# Sequence variants of a minibinder against Pseudomonas Immunity protein 50

The target was Immunity protein 50 from Pseudomonas.

Target sequence: MNSFSVADGTVKKITSTPGILVVNFTDWKEQDWTITFENLIAFQSLGAEGEEISEIIESKKILIENINTEDIDDTIKSYSFISAWSSTPALVIVAKGYEAKKT

Starting minibinder sequence: MIHIINKKELTPEEVERIREDYRARGFSVIYQLGFPLRPGIHVLELYNRETGEQYIINYRLAQ

A model of the two together, with the target as the first chain:
């Protein structure tokens, strides 16, 4: 469990590697964070880089279609970064979990 | 106009270079989709608001 707050922060960069998604994020205090999602199954960005975020919503439902169900177990969740502008998801990540560390 | 580019494999470093090249040309990333483990397919969509050009780059992410 991490303690950083995403409200009014901005997604700066999304980097996909096998099994890991790295999200570079700047919070409202202008501090930089590296958010690392492990056991990455899928991600979808709707123009998320540069987008201001209101919150992250965690869901047990898998919110990206066409995922190989053999890759899904009870530990996999959907993480949605919600745009502060549209109130809709800007970035959806299907993964086991994440850690946020100050850069 | 929409341009579609299909690549066999790209490393994460190659993807970063492509993204920075297009950004220098005035493009923004408007969409990404990735399934890095299976089947490994990724989609990267880039759009230039001043020209209306769009590139869709399909690739498999190399290890």
């Amino acid at each position: 469990m991490n303690s950083f707050s995403v409200a009014d922060g901005t997604v700066k960069k999304i980097t996909s590697t096998p099994g890991i998604l790295v999200v570079n994020f700047t919070d409202w205090k202008e501090q930089d964070w590296t958010i690392t999602f492990e056991n990455l199954i899928a991600f979808q960005s709707l123009g998320a880089e540069g987008e201001e975020i209101s919150e992250i919503i965690e869901s047990k439902k898998i919110l990206i279609e066409n995922i190989n169900t053999e890759d899904i177990d009870d530990t996999i969740k959907s993480y949605s970064f919600i745009s502060a502008w549209s109130s809709t998801p800007a970035l959806v990540i299907v993964a086991k979990g994440y850690e946020a560390k100050k850069t | 106009m929409i341009h579609i580019i299909n690549k066999k494999e790209l490393t994460p470093e190659e993807v970063e270079r492509i993204r920075e090249d297009y950004r220098a040309r005035g493009f923004s990333v408007i969409y990404q989709l990735g399934f890095p483990l299976r089947p490994g397919i990724h989609v990267l969509e880039l759009y230039n608001r001043e020209t209306g050009e769009q590139y869709i780059i399909n690739y498999r992410l190399a290890q």

All binding outcomes below rest on scoring the interfaces of predicted structures, so neither structures nor outcomes were measured.

## Round 1: F35S

F35S, in the binder's second strand, was predicted to weaken binding greatly. Phe35 had rested against target Ala42, Ile64 and Ile67, whereas the serine variant could not be placed reliably. A small polar group probably could not cover this hydrophobic patch, and Phe35 was retained.

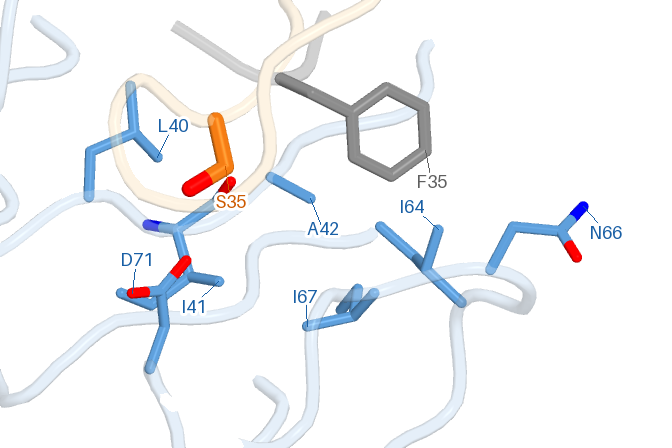
F35S overlaid on the earlier pose, with the old side chain gray, the new one orange and target residues, including Ala42, Ile64 and Ile67, blue. Dashes in these pictures mark polar contacts in a single prediction; the text counts only contacts that most of the models share.

## Round 2: P36A

P36A, in the loop after the second strand, came out far ahead in the prediction. Alanine kept proline's contact with target Leu40 and added packing and a backbone hydrogen bond with Ile41, while binder Phe35 gained target Asn66. Unlike proline, alanine has a backbone NH, which likely extended the pairing with the target strand. The change was carried forward.

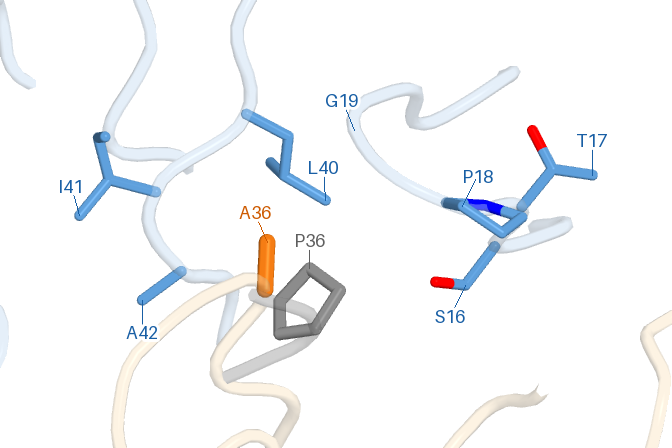
P36A beside target Leu40, Ile41 and Ala42.

## Round 3: P12A/S28R

P12A/S28R was superior by the score and became the best design so far. In the first helix, Ala12 only grazed target Ser16 and Thr17, where proline had packed against Thr17. Position 28, in the second strand, made no persistent contact before or after. Binder Arg19 gained a hydrogen bond to the target Ile14 backbone, and binder Gln63 left target Pro18. Neither change could be credited alone.

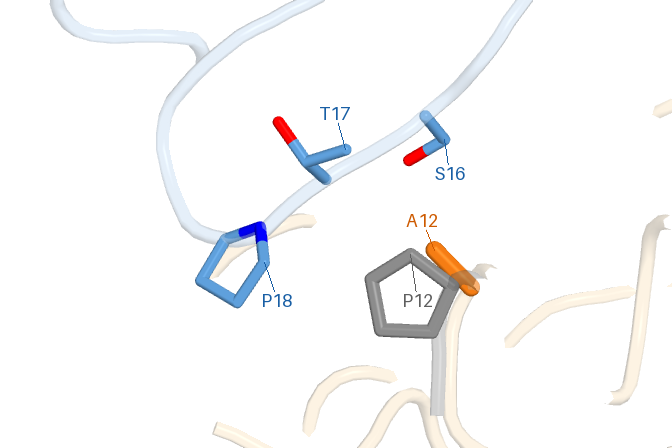
P12A near target Ser16, Thr17 and Pro18.

## Round 4: R19I/L37P

With R19I/L37P, predicted binding was sharply reduced. In the first helix, Ile19 lost arginine's hydrogen bond to target Ile14 and salt bridge with Glu49, which paired with binder Arg23 instead. Loop residue Pro37 kept leucine's contact with target Asp71 and reached Ile41, but binder Ala36 stopped packing there. Either change may have contributed, and both were dropped.

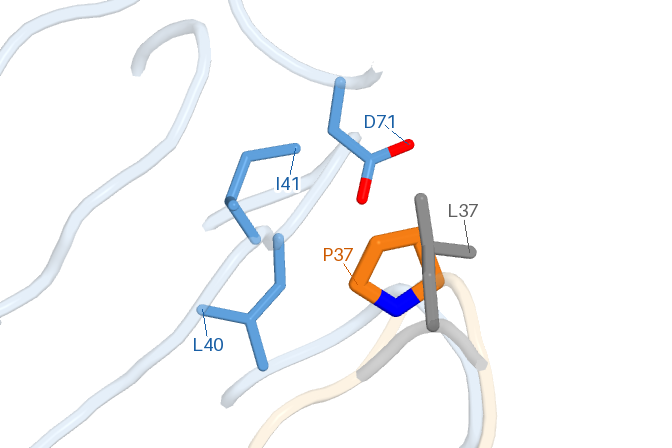
L37P with target Leu40, Ile41 and Asp71.

## Round 5: H42I

H42I, in the third strand, was far inferior by the score. Histidine had hydrogen-bonded to target Ser16 and lain against Phe43, while isoleucine merely brushed Ser16. A flat, polar ring seemed to suit this site better than a branched aliphatic group, and His42 stayed.

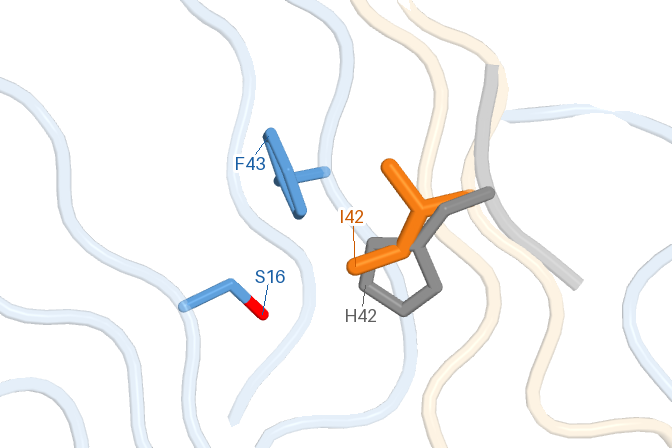
H42I next to target Ser16 and Phe43.

## Round 6: I30L/R38K

I30L/R38K was predicted to diminish binding markedly and was discarded. Strand residue 30 kept its backbone hydrogen bond with target Gly47, and loop residue 38 went from no lasting contact to a faint one with target Asn68. Binder Leu37 gained target Ile41, while binder Arg19 lost its bond to target Ile14. These modest shifts did not explain so large an effect.

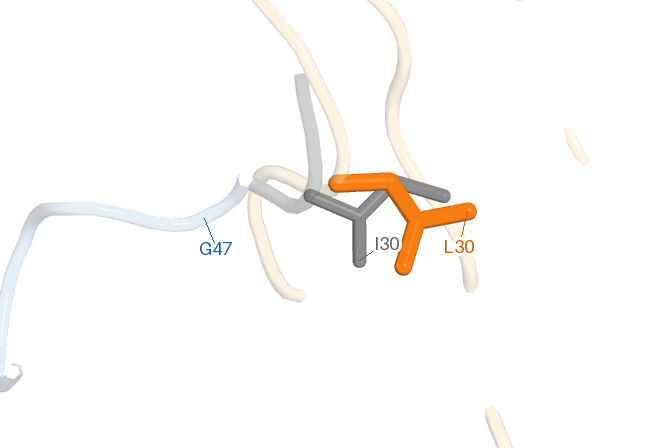
I30L alongside target Gly47.

## Round 7: R19A/G34N

R19A/G34N came out far behind in the prediction and was set aside. Binder Arg19 had engaged target Ile14 and Glu49, and Gly34, in the second strand, had paired with the target Phe43 backbone. The variant had no dependable binding mode, so loss of the arginine could not be separated from possible crowding by asparagine.

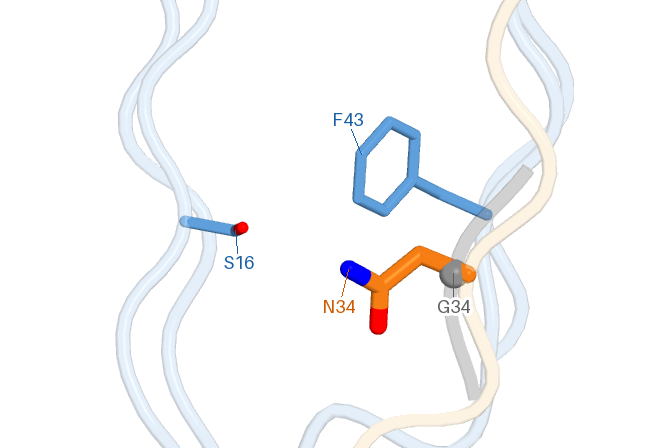
G34N with target Ser16 and Phe43.

## Round 8: F35H

F35H was inferior by the score and was not kept. Histidine still contacted target Ala42 and Asn66 and hydrogen-bonded to the Glu65 backbone, but gave up Ile64 and Ile67. Binder Arg19 and His42 also lost target Ile14 and Phe43, respectively. The polar bond apparently did not repay the lost hydrophobic contact.

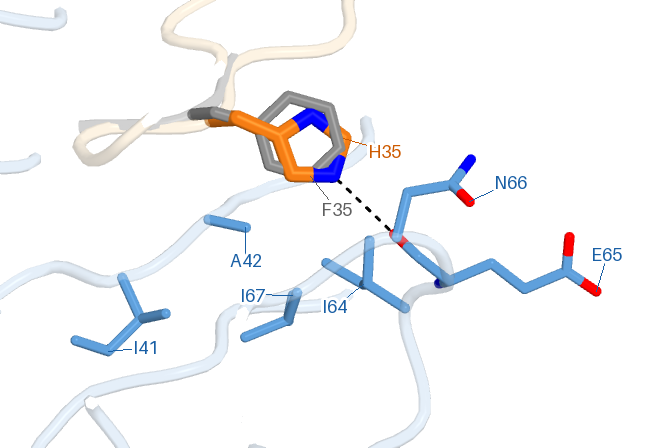
F35H among target Ala42, Ile64, Glu65, Asn66 and Ile67.

## Round 9: I30S/Y31L

Predicted binding was greatly reduced by I30S/Y31L, in the second strand, and the pair was dropped. Ile30 had paired with the target Gly47 backbone, while Tyr31 had hydrogen-bonded to target Gln44 and packed against it and Leu46. The variant's placement was uncertain. Losing tyrosine's contacts or two strand-favoring residues could have been responsible.

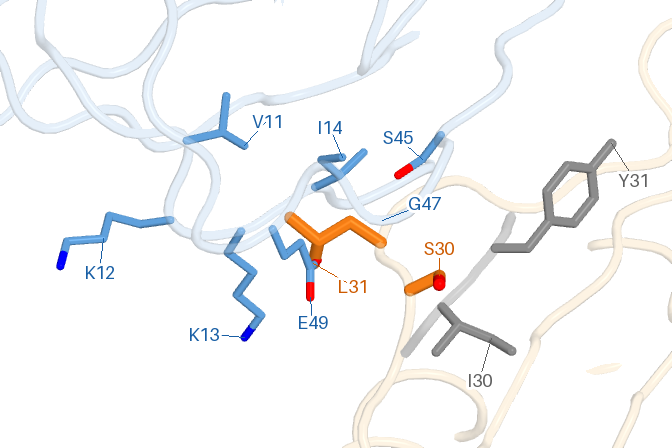
I30S/Y31L overlaid on the earlier pose, near target Ser45, Gly47 and Glu49.

## Round 10: R19N

R19N was predicted to weaken binding. Asparagine kept neither the hydrogen bond to target Ile14 nor the salt bridge with Glu49, presumably because it is short and uncharged. Binder Arg23 took up target Glu49 without making up the difference, and Arg19 remained.

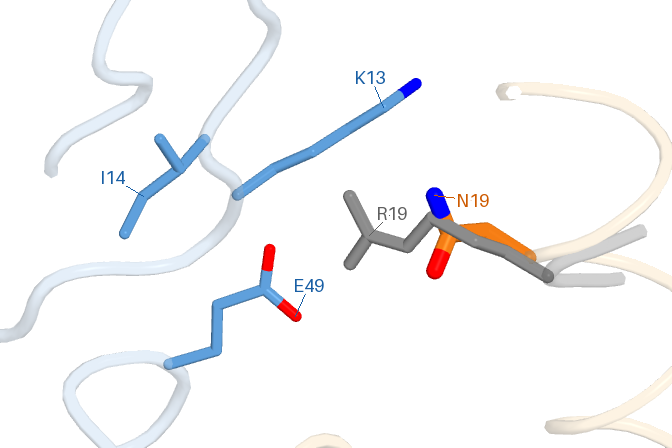
R19N with target Lys13, Ile14 and Glu49.

## Round 11: G34Q

G34Q fell far behind in the prediction. Glutamine preserved the backbone bond with target Phe43, adding packing there and a hydrogen bond to Ser16, and binder Arg23 paired with target Glu49. However, binder His42 lost both Ser16 and Phe43, and binder Leu61 lost Ser16. The new side chain probably took space its neighbors needed, and glycine was retained.

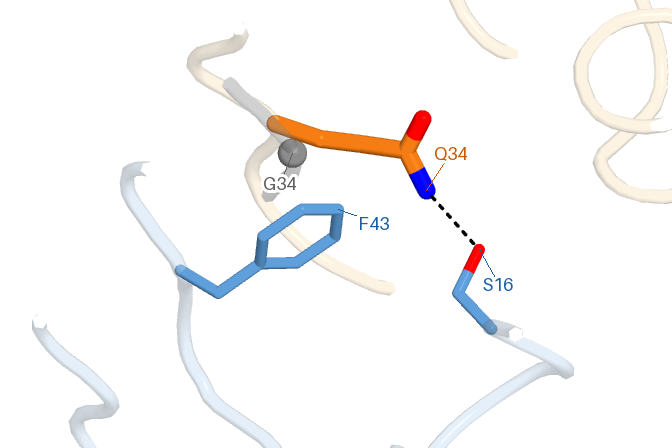
G34Q beside target Ser16 and Phe43.

## Round 12: A62N

A62N left predicted binding essentially unchanged and was not adopted. Both residues only skimmed target Pro18 from the binder's terminal loop, consistent with a peripheral position.

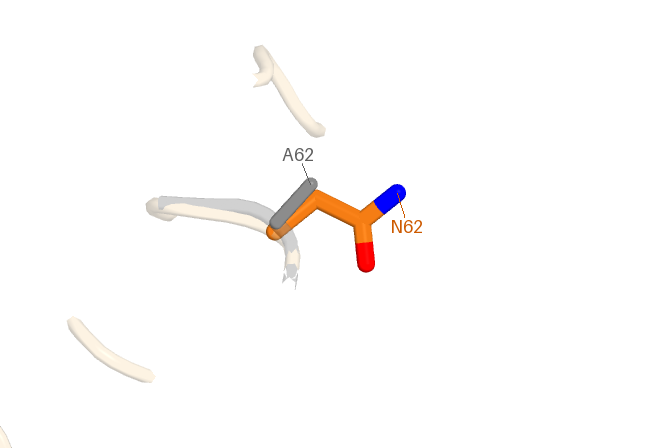
A62N, with no target residue near enough to be drawn.

## Round 13: Q32E/A36P

Q32E/A36P was predicted to diminish binding severely and was rejected. In the second strand, Glu32 kept glutamine's contact with target Phe43 and backbone bond with Ser45, but no longer packed against Ser45. Pro36 lost the packing and backbone bond with target Ile41. Binder Phe35 lost target Asn66, while binder Arg23 gained target Glu49. Reversing round 2 was probably costly, leaving glutamate's share unclear.

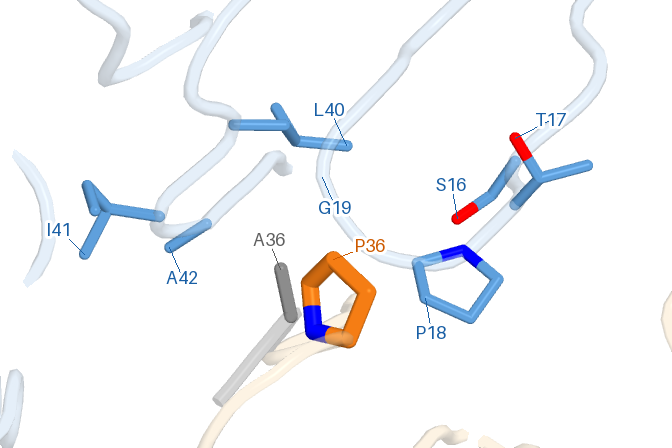
A36P near target Leu40, Ile41 and Ala42.

## Round 14: L33K

By the score, L33K in the second strand was far inferior, and it was discarded. Lysine lay against target Gln44 as leucine had, although binder Arg19 lost its bond to target Ile14. The contacts explained little, but a charge may be poorly accommodated near target Phe43 and Ile64.

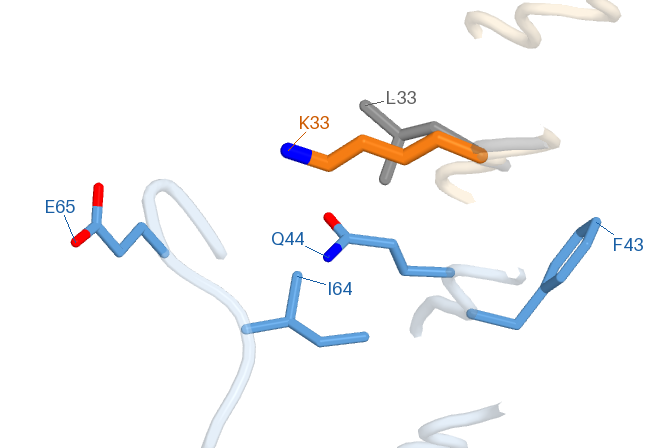
L33K with target Phe43, Gln44, Ile64 and Glu65.

## Round 15: Q32W

Q32W was predicted to boost binding and was carried forward. Tryptophan retained the backbone bond with target Ser45 and the contact with Phe43, and traded packing against Ser45 for Ile14 and Ser16. Its broad ring likely buried more nonpolar surface, outweighing the contacts that binder His42 and Leu61 lost with target Ser16.

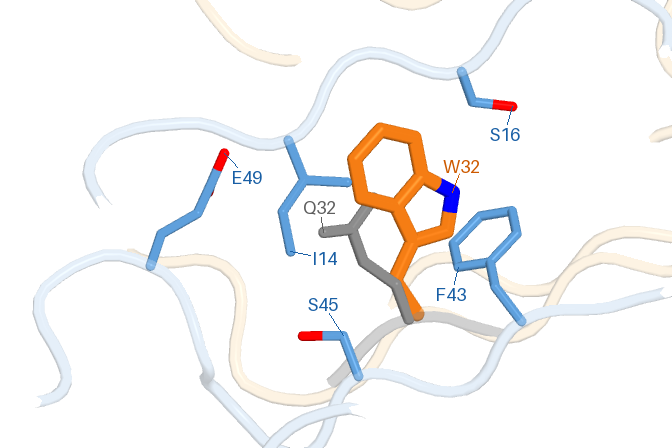
Q32W among target Ile14, Ser16, Phe43 and Ser45.

## Round 16: L33V

L33V came out level with the best design so far in the prediction. Valine preserved the contact with target Gln44, suggesting that either aliphatic residue could serve where lysine had not. Leu33 stayed.

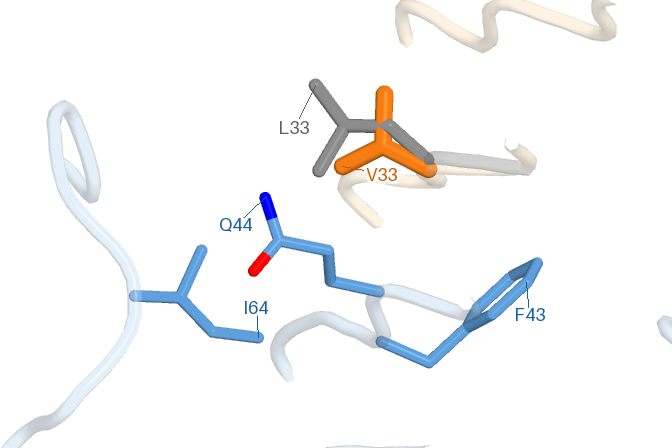
L33V beside target Phe43, Gln44 and Ile64.

## Round 17: F35L

With F35L, predicted binding was about the same, and Phe35 was kept. Leucine made only light contact with the target patch around Ala42, Ile64 and Ile67, and binder His42 lost target Phe43. Set beside serine and histidine, this suggested that hydrophobicity mattered more here than a ring.

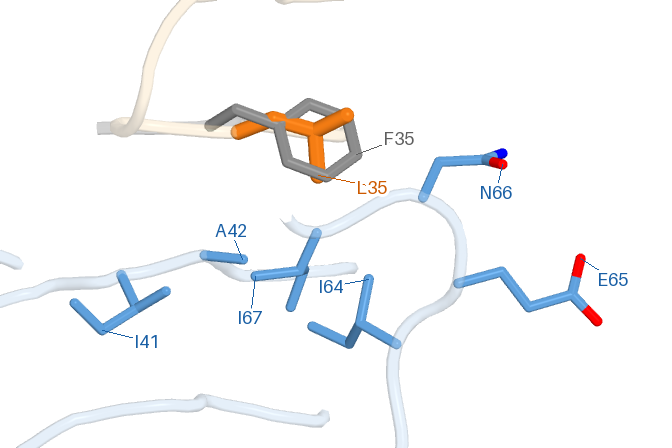
F35L with target Ala42, Ile64, Asn66 and Ile67.

## Round 18: L61Q

L61Q, in the terminal loop, was comparable by the score and was not adopted. Glutamine kept the packing against target Thr17 and Pro18 and added hydrogen bonds to the Ser16 backbone and side chain. These may simply have replaced bonds to water.

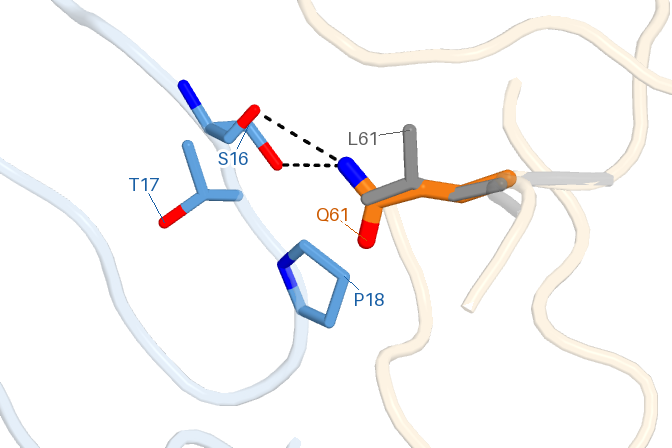
L61Q next to target Ser16, Thr17 and Pro18.

## Round 19: R19L/W32K

R19L/W32K was predicted to weaken binding substantially and was dropped. Leu19 lost arginine's bonds to target Ile14 and Glu49. Lys32 took both over and packed against target Phe43 and Ser45, but lacked tryptophan's packing against Ile14 and Ser16. Binder His42 and Leu61 regained target Ser16, while binder Ala12 lost target Thr17. Relocating the polar bonds apparently could not replace arginine and tryptophan together.

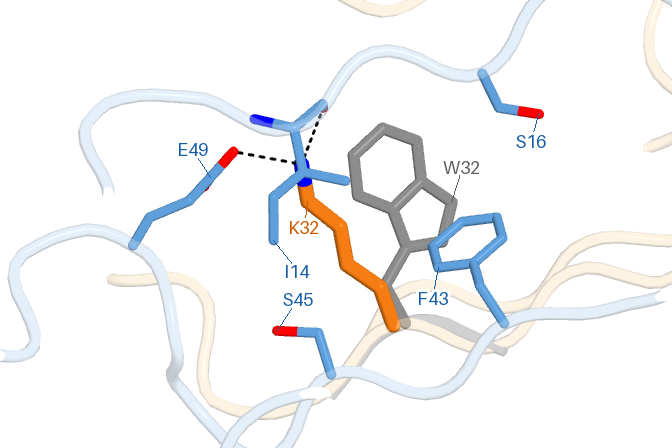
W32K among target Ile14, Phe43, Ser45 and Glu49.

## Final design: P12A/S28R/Q32W/P36A

The best design overall came from round 15 and was far superior to the start by the score, with a confidently predicted interface.

Final sequence: MIHIINKKELTAEEVERIREDYRARGFRVIYWLGFALRPGIHVLELYNRETGEQYIINYRLAQ

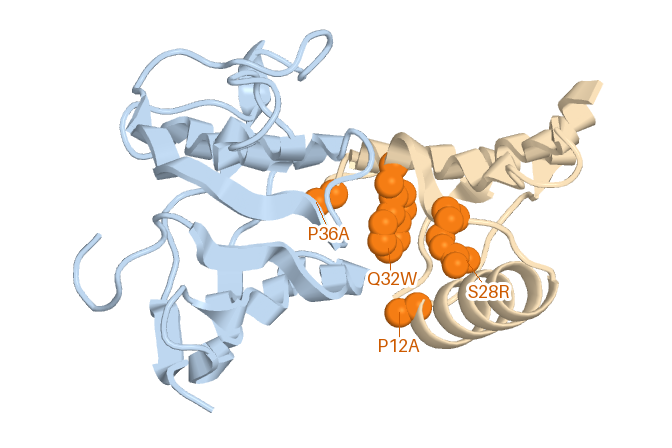
The final complex, with the target pale blue, the binder pale orange and side chains that differ from the start as orange spheres.

The predictions favored a binder whose second strand and following loop paired with the target backbone, joining binder positions 30, 32, 34 and 36 to target Gly47, Ser45, Phe43 and Ile41. Along this stretch of the binder, they preferred tryptophan at 32, an aliphatic residue at 33, glycine at 34, a sizable hydrophobic residue at 35 and alanine, with its free NH, at 36. Ile30 and Tyr31 were best left in place, although neither was changed alone. Outside this stretch, the predictions favored the long, positive Arg19 for target Glu49 and Ile14, and His42 beside target Phe43. Binder positions 61 and 62 tolerated the polar replacements tried.

The predictions disfavored proline at binder position 36, polar residues at 35, added bulk at 34, lysine at 33, isoleucine at 42 and removal of Arg19. Extra side-chain hydrogen bonds at 34, 35 and 61 brought no predicted gain in binding.